A lone tryptophan stands out among the leucines, serines and threonines of the binding site on this target, a DUF1499 domain-containing protein from Gammaproteobacteria.

Target sequence: MPLLKLAGPRPKSLGVDDGQLARCPRAPKCVSSQATSRRHAIAPLPMRGSVQASMQRLVDLLLEWPEAELITEQPGYLHAEFTTSLLGFVDDVEFAPAPNENVIHVRSCSRLGYSDLGTNRSRVESIRDAYINTD

Starting nanobody: EVQLVESGGRLVRTGGSLRLSCAASGFIESIIESGWFRQAPGKEREVVAAIYLFASLTWHADFVKGRFTISRDNAKNTVYLQMNSLKPEDTAVYYCAADALGPGGRYYLYWGQGTQVTVSS

Modelled complex:
Amino acid sequence: MPLLKLAGPRPKSLGVDDGQLARCPRAPKCVSSQATSRRHAIAPLPMRGSVQASMQRLVDLLLEWPEAELITEQPGYLHAEFTTSLLGFVDDVEFAPAPNENVIHVRSCSRLGYSDLGTNRSRVESIRDAYINTD
Amino acid sequence: EVQLVESGGRLVRTGGSLRLSCAASGFIESIIESGWFRQAPGKEREVVAAIYLFASLTWHADFVKGRFTISRDNAKNTVYLQMNSLKPEDTAVYYCAADALGPGGRYYLYWGQGTQVTVSS
């Protein structure tokens, strides 16, 4: 639990529509596997088994992640809030499977501030590493 | 793997000013936020001010608003607490804390040893 609660409101733009997660804002505080610009682009997660098995691996991983809270868990969409220890700033991390591409798309975005100084990218890479190594 | 060292605490008179410093070393590039806390004898530790290190976002507790200012030197790995209009009730050990993104994508909270501030009547 953070010592402060400076989280902004949960964005209304969160979610998935026809396989598409929200676009990143222009500011350097968001990464998305569906973005093409160097500022925002990041690799998606690979499928590890069926779509259902892959998404369950993510759910199990996120449930054990101390800073994460699962907000939405649906067959085609996950949303978790990642909260900092002191200020309680929230980054929203979303996942949507794309079976036709054999990947899971990901978006990680800070609610407040202009720059995350690479925090969202680092988080997604850490999640990828842990996810790849699930049993 | 982050070490924090506070300095600047001393005895000052009511109405005086003091600047506390918190120097960070180790894996400092992973620090995302920092803050000042204080603990008076017989009281619980309380947050005084905090700063998100890479944005202009700061926060100050109501009981110090207008008197204390948290800041960071953009050339140094040092966070400051400027304390003005000091009162006897500001007497406490002041602690620096830093939240860092560490291995496994987890946040780790680091604390300094504390520095004593005493405000005399």

All structures and binding effects described here are computed predictions, not laboratory measurements. Each step mutates the template, meaning the best design so far. Numbering runs sequentially along each chain rather than following an antibody scheme, and CDR1 to CDR3 are the nanobody's variable loops.

## Step 1: Ala98

What does Ala98Val do in CDR3, where alanine only grazes the target's Leu86? Computed binding is essentially unchanged, and the template stays. Valine also just grazes Leu86, so its extra carbons seem to add little. Elsewhere, the binder's Leu53 gains contact with the target's Leu117.

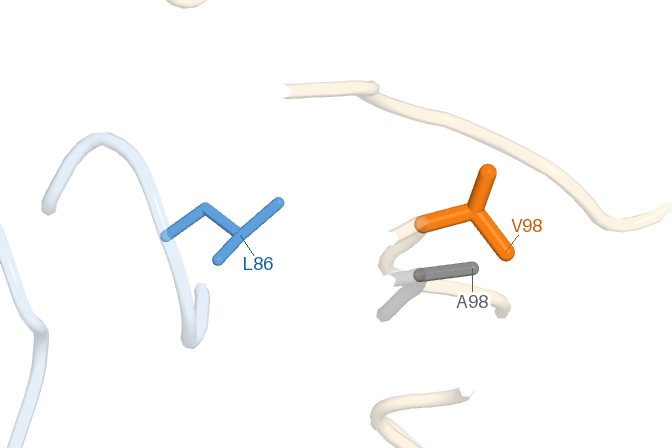
Ala98Val beside Leu86, with the old side chain gray, the new one orange and the target's residue blue. Each close-up shows one of several predicted models, with close polar atoms joined by dashes; the text goes by what most predictions agree on, which may be fewer bonds.

## Step 2: Glu33

Glu33 in CDR1 hydrogen-bonds to the target's Thr84 and the backbone of Ser85, Leu86 and Leu87, and rests against both leucines. How does Glu33Met fare? It is predicted to weaken binding, and no reliable bound arrangement emerges. Methionine could suit the leucines, but probably cannot replace the carboxylate's hydrogen bonds.

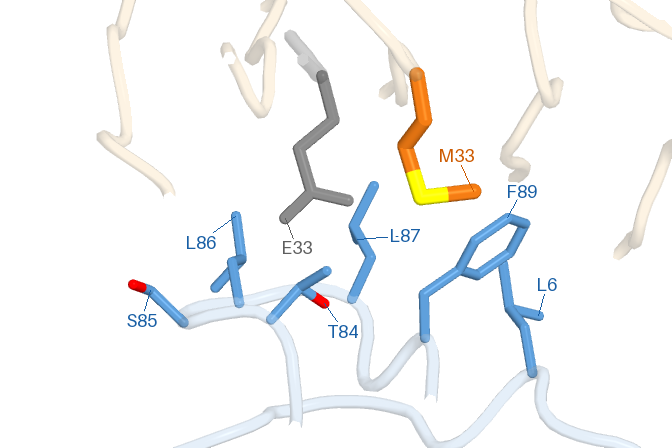
Glu33Met with the target's Thr84 to Leu87.

## Step 3: Phe54

Does Phe54Tyr matter in CDR2, where the ring lies against the target's Leu117? The modelled interface holds level, so the template is unchanged. Tyrosine keeps that contact, and its hydroxyl apparently adds little. A salt bridge also appears between the binder's Arg106 and the target's Glu67.

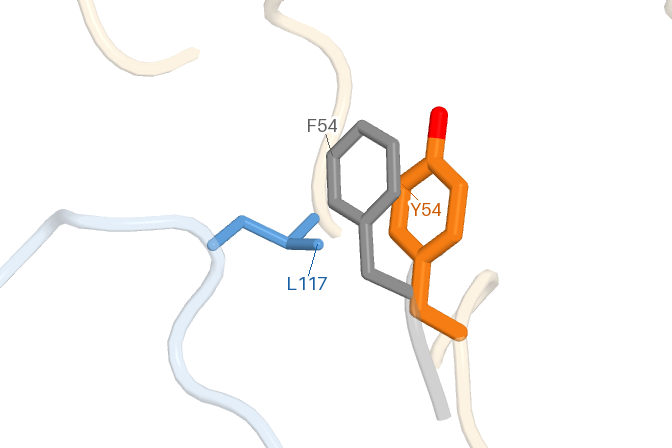
Phe54Tyr beside the target's Leu117.

## Step 4: Glu33

What if Glu33Arg reverses the charge of the residue bonded to the target's Thr84 to Leu87 stretch? Computed binding goes down, and the nanobody cannot be placed with confidence. Arginine is longer and donates hydrogen bonds where glutamate accepts them, a likely mismatch for this loop.

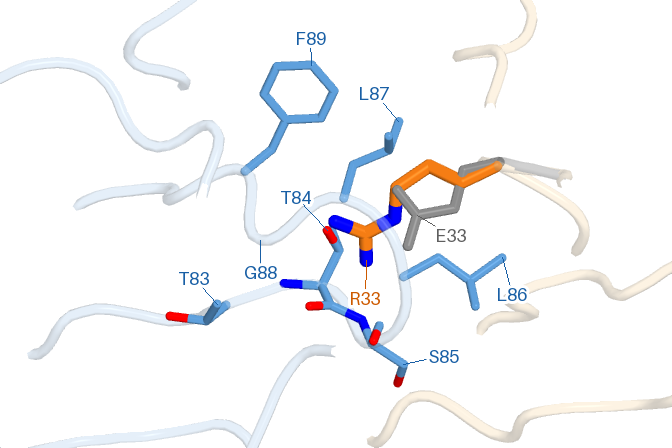
Glu33Arg laid onto the earlier design's pose, with the target's Thr83 to Phe89.

## Step 5: Arg106

Arg106 in CDR3 leans on the target's Pro66 and Glu67. What comes of Arg106His? It is predicted to boost binding greatly and becomes the template. Histidine keeps both contacts, adds packing against the target's Trp65 and hydrogen-bonds to Glu67. A compact polar ring plausibly fits this loop better than a long, flexible chain.

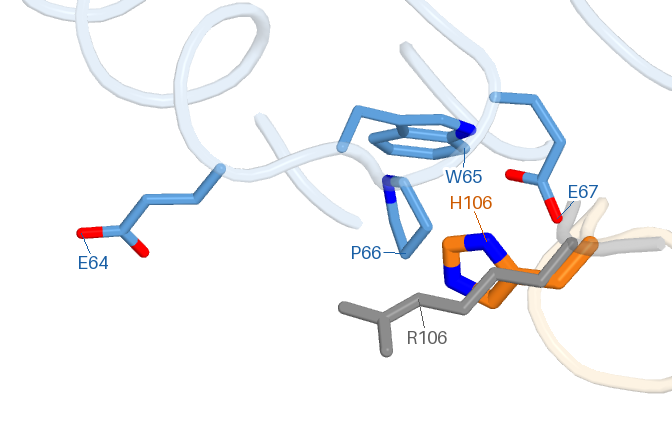
Arg106His with the target's Glu64, Trp65, Pro66 and Glu67.

## Step 6: Asp99

Asp99 in CDR3 hydrogen-bonds to the side chain and backbone of the target's Ser85, and touches Ser85 and Leu86. How does Asp99Trp compare? The modelled interface deteriorates sharply, leaving no dependable pose. Tryptophan probably both forfeits those bonds and crowds the loop.

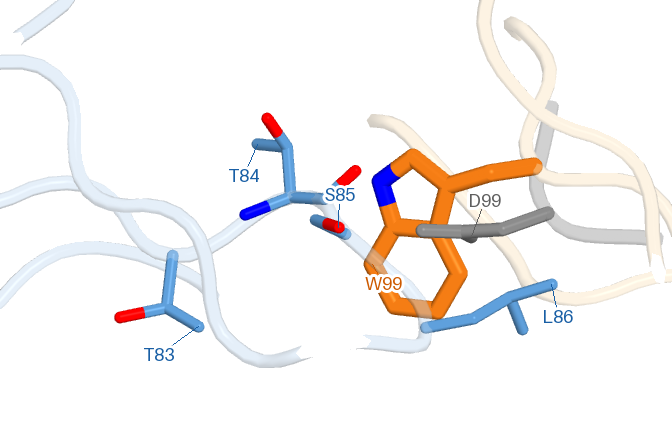
Asp99Trp with the target's Thr83 to Leu86.

## Step 7: Ala50

What follows from Ala50Arg in CDR2, where alanine sits against the target's Leu87? The variant underperforms badly in silico, and its placement is uncertain. A long, charged side chain likely finds neither room nor a polar partner at this hydrophobic contact.

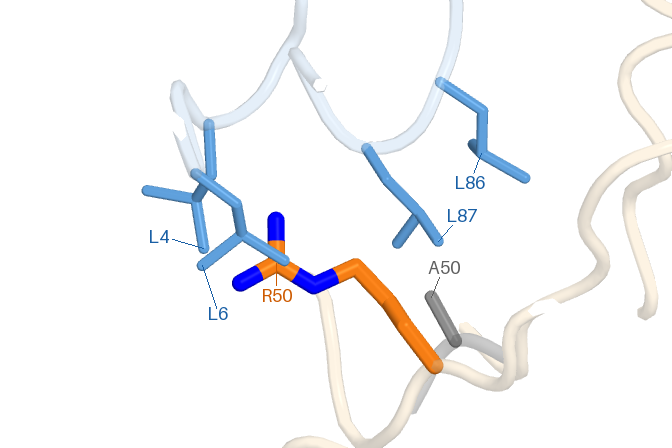
Ala50Arg with the target's Leu4, Leu6, Leu86 and Leu87.

## Step 8: Phe54

What happens when Phe54Gly removes the ring resting on the target's Leu117? Computed binding goes up, and the mutation joins His106 in the template. Glycine only brushes the target's Ser115 and Leu117, while the binder's Ala55 now meets the target's Gly113. Less bulk or a freer backbone may let CDR2 settle more comfortably.

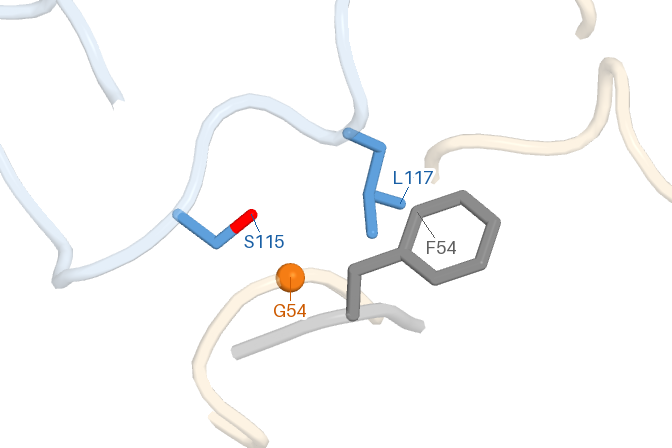
Phe54Gly with the target's Ser115 and Leu117.

## Step 9: Ile32

Ile32 in CDR1 contacts the target's Thr84. Does moving a side-chain branch with Ile32Leu make a difference? Predicted binding is about the same, and isoleucine stays. Leucine touches the target's Leu117 and Thr119 instead, apparently an even trade.

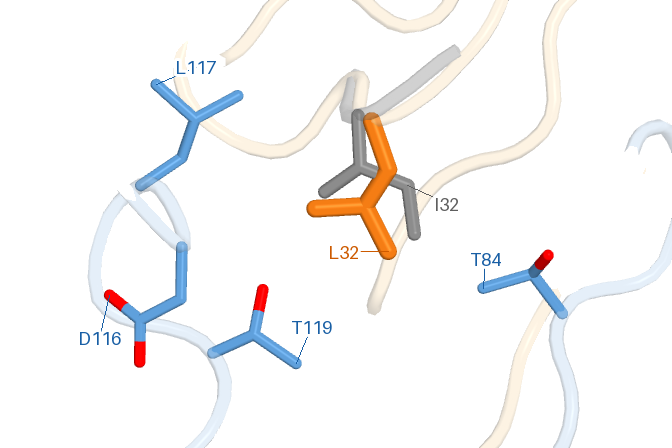
Ile32Leu with the target's Thr84, Asp116, Leu117 and Thr119.

## Step 10: Gly105

Gly105 in CDR3 hydrogen-bonds through its backbone to the target's Ser126. What does Gly105Ile bring? It is predicted to diminish binding greatly. Isoleucine lies against Ser122, Arg123 and Ser126 on the target's helix, and the backbone bond passes to the binder's Gly104. The added contacts do not explain the drop, though a branched residue may strain this turn.

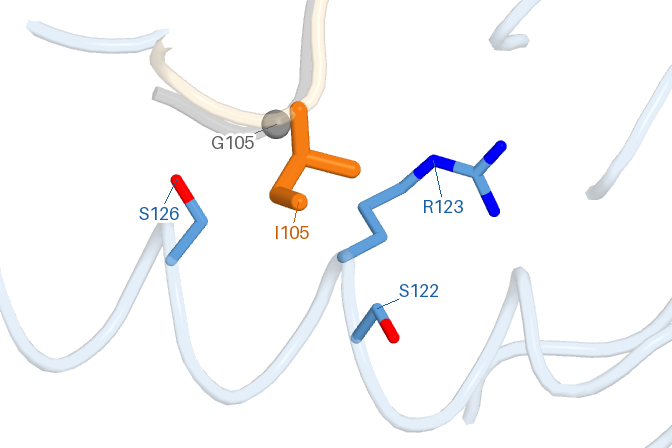
Gly105Ile with the target's Ser122, Arg123 and Ser126.

## Step 11: His106

His106 covers the target's Trp65, Pro66 and Glu67 and hydrogen-bonds to the glutamate. How does His106Met perform? Computed binding goes down steeply. Methionine retains only the Pro66 contact, suggesting that this loop rewards histidine's combination of flat shape and hydrogen bonding.

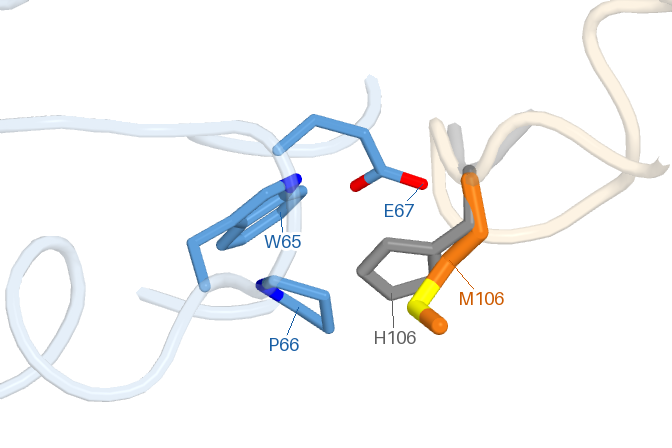
His106Met with the target's Trp65, Pro66 and Glu67.

## Step 12: Glu33

In this template, Glu33 touches the target's Thr84, Leu86 and Leu87, hydrogen-bonding to the threonine and to the leucines' backbone. What does shortening it with Glu33Asp do? The modelled interface deteriorates. Aspartate still touches the leucines but makes none of those bonds, probably for lack of reach. The binder's Asp99 also trades its bond to the target's Ser85 side chain for one to the Leu86 backbone.

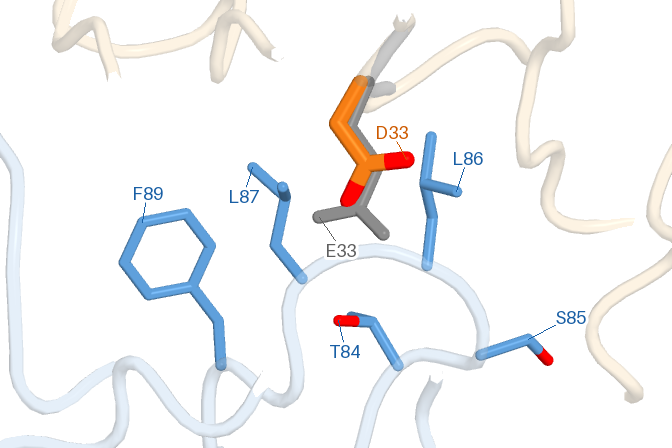
Glu33Asp with the target's Thr84 to Leu87 and Phe89.

## Step 13: Leu57

Where does Leu57Met lead, given that this CDR2 leucine lies against the target's Phe89? It performs about equally in silico and is not carried forward. Methionine keeps Phe89 and also reaches the target's Leu112, so either hydrophobic chain seems adequate.

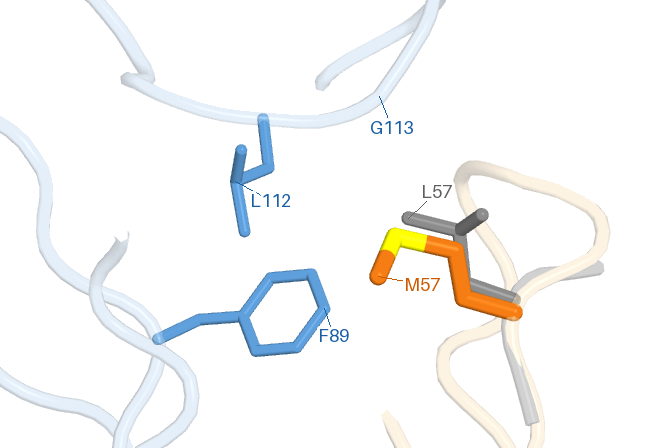
Leu57Met with the target's Phe89, Leu112 and Gly113.

## Step 14: Gly35

Gly35 in CDR1 makes only glancing contact with the target's Leu86. What is the effect of Gly35Met? It is predicted to weaken binding severely, and no trustworthy complex forms in the model. The space that glycine leaves open may be needed to house Leu86.

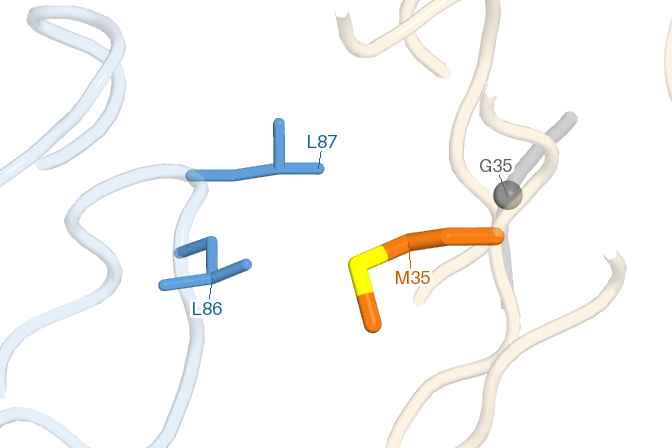
Gly35Met with the target's Leu86 and Leu87.

## Step 15: Glu33

What if Glu33Leu puts a hydrophobic residue where glutamate bonds to the target's Thr84 and the backbone of Leu86 and Leu87? The variant underperforms in silico by a wide margin. Leucine contacts the target's Thr84, Leu87 and Phe89 without hydrogen bonds, and the binder's Asp99 loses its bond to the target's Ser85 side chain. The binder's Tyr52, Ala55 and Asp99 gain packing, which apparently cannot compensate for the missing polar interactions.

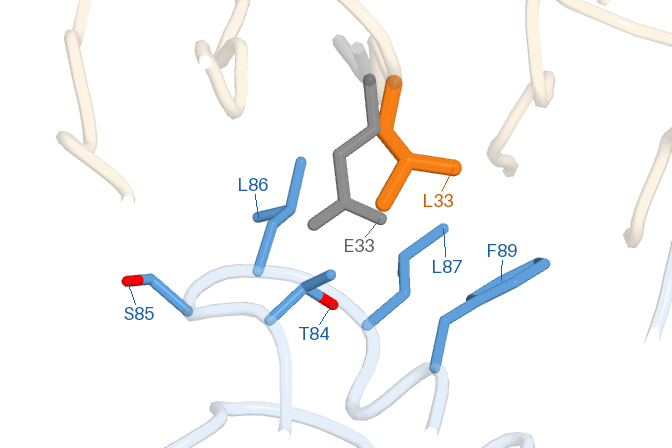
Glu33Leu with the target's Thr84 to Leu87 and Phe89.

## Step 16: Tyr107

Tyr107 in CDR3 lies across the target's Glu67, Thr83 and Thr84, hydrogen-bonding to Arg123 and, through its own backbone, to Glu67. How does Tyr107Thr fare? The modelled interface deteriorates greatly. Threonine keeps the backbone bond and adds a side-chain bond to Glu67, but loses the rest, likely because it is too short to span these regions. The binder's Leu101 also loses contact with the target's Thr119.

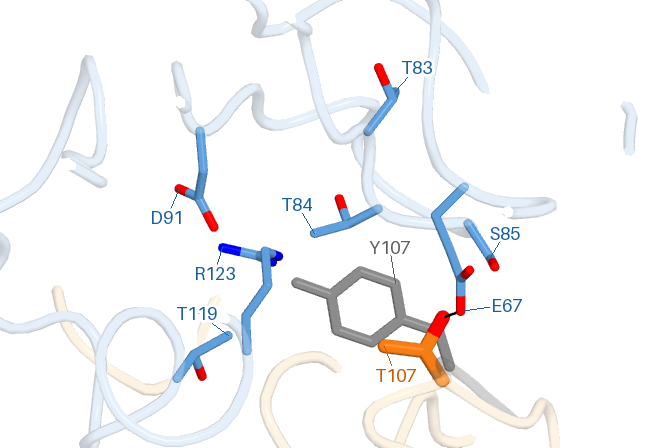
Tyr107Thr with the target's Glu67, Thr83, Thr84, Thr119 and Arg123.

## Step 17: Leu101

What does Leu101Met do in CDR3, where leucine rests on the target's Thr119? It is predicted to strengthen binding and enters the template. Methionine keeps the same partner, while the binder's Ile32 gains contact with the target's Leu117. An unbranched chain may fit the helix more easily, though the contacts offer only a partial explanation.

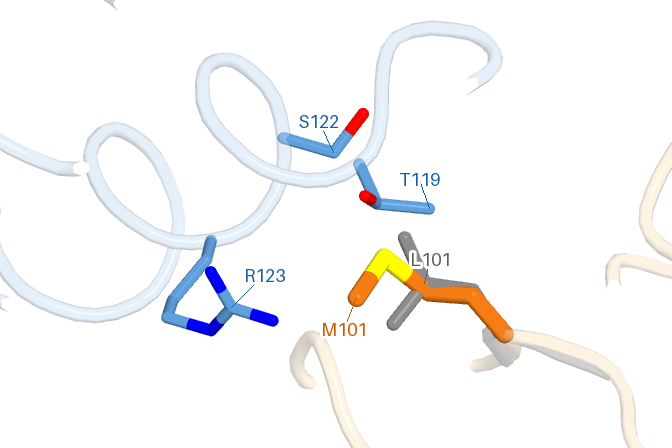
Leu101Met with the target's Thr119, Ser122 and Arg123.

## Step 18: Gly102

Gly102 in CDR3 has no consistent contact with the target. Does Gly102Thr change anything? Computed binding goes down. Threonine finds no steady partner either, but other contacts shift. The binder's Ile32 leaves the target's Leu117, its Tyr52 loses a bond to the target's Ser115 backbone, and its His106 stops packing against the target's Glu67. The binder's Glu33 and His106 gain bonds to the target's Ser85 backbone and Trp65, respectively. Glycine may therefore matter through the loop shape it permits.

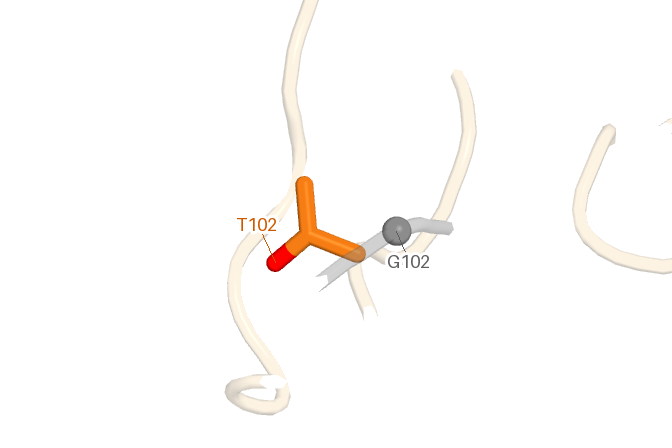
Gly102Thr, with no target residue near enough to be drawn.

## The resulting design

Which design comes out best? Phe54Gly/Leu101Met/Arg106His far outperforms the starting nanobody in silico, and its interface is predicted with confidence.

Its sequence: EVQLVESGGRLVRTGGSLRLSCAASGFIESIIESGWFRQAPGKEREVVAAIYLGASLTWHADFVKGRFTISRDNAKNTVYLQMNSLKPEDTAVYYCAADAMGPGGHYYLYWGQGTQVTVSS

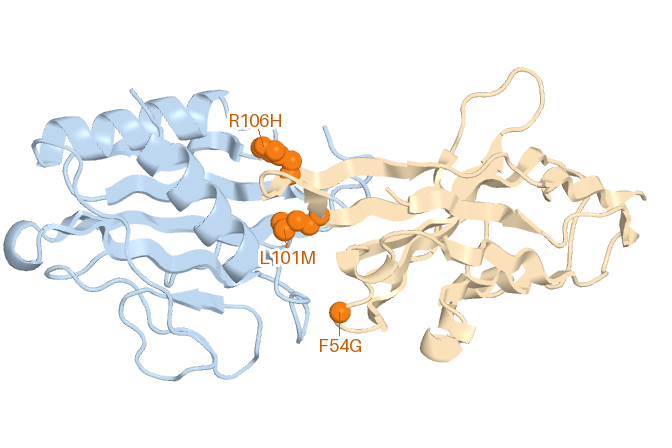
The whole final complex, with the target pale blue, the binder pale orange and the side chains that differ from the start as orange spheres.

## What the target wants

What do the predictions favor in a binder? They favor acidic side chains that hydrogen-bond to the target's Thr84 to Leu87 stretch, supplied by the binder's Glu33 and Asp99. Position 33 appears to need both glutamate's length and its carboxylate. Nearby, the binder's Gly35 and Ala50 seem best kept small, while its Phe37, Val47 and Trp59, never varied here, cover target leucines. Leucine or methionine at binder position 57 suits the target's Phe89.

In CDR3, the predictions prefer histidine at 106 against the target's Trp65 to Glu67 loop, tyrosine at 107 reaching the target's Arg123, and methionine at 101 on the target's Thr119. They also favor glycine at binder positions 54, 102 and 105. They disfavor adding bulk at binder positions 35, 50 and 99, putting branched residues at 102 or 105, shortening Tyr107, and giving up hydrogen bonds to the target's backbone in exchange for hydrophobic contact.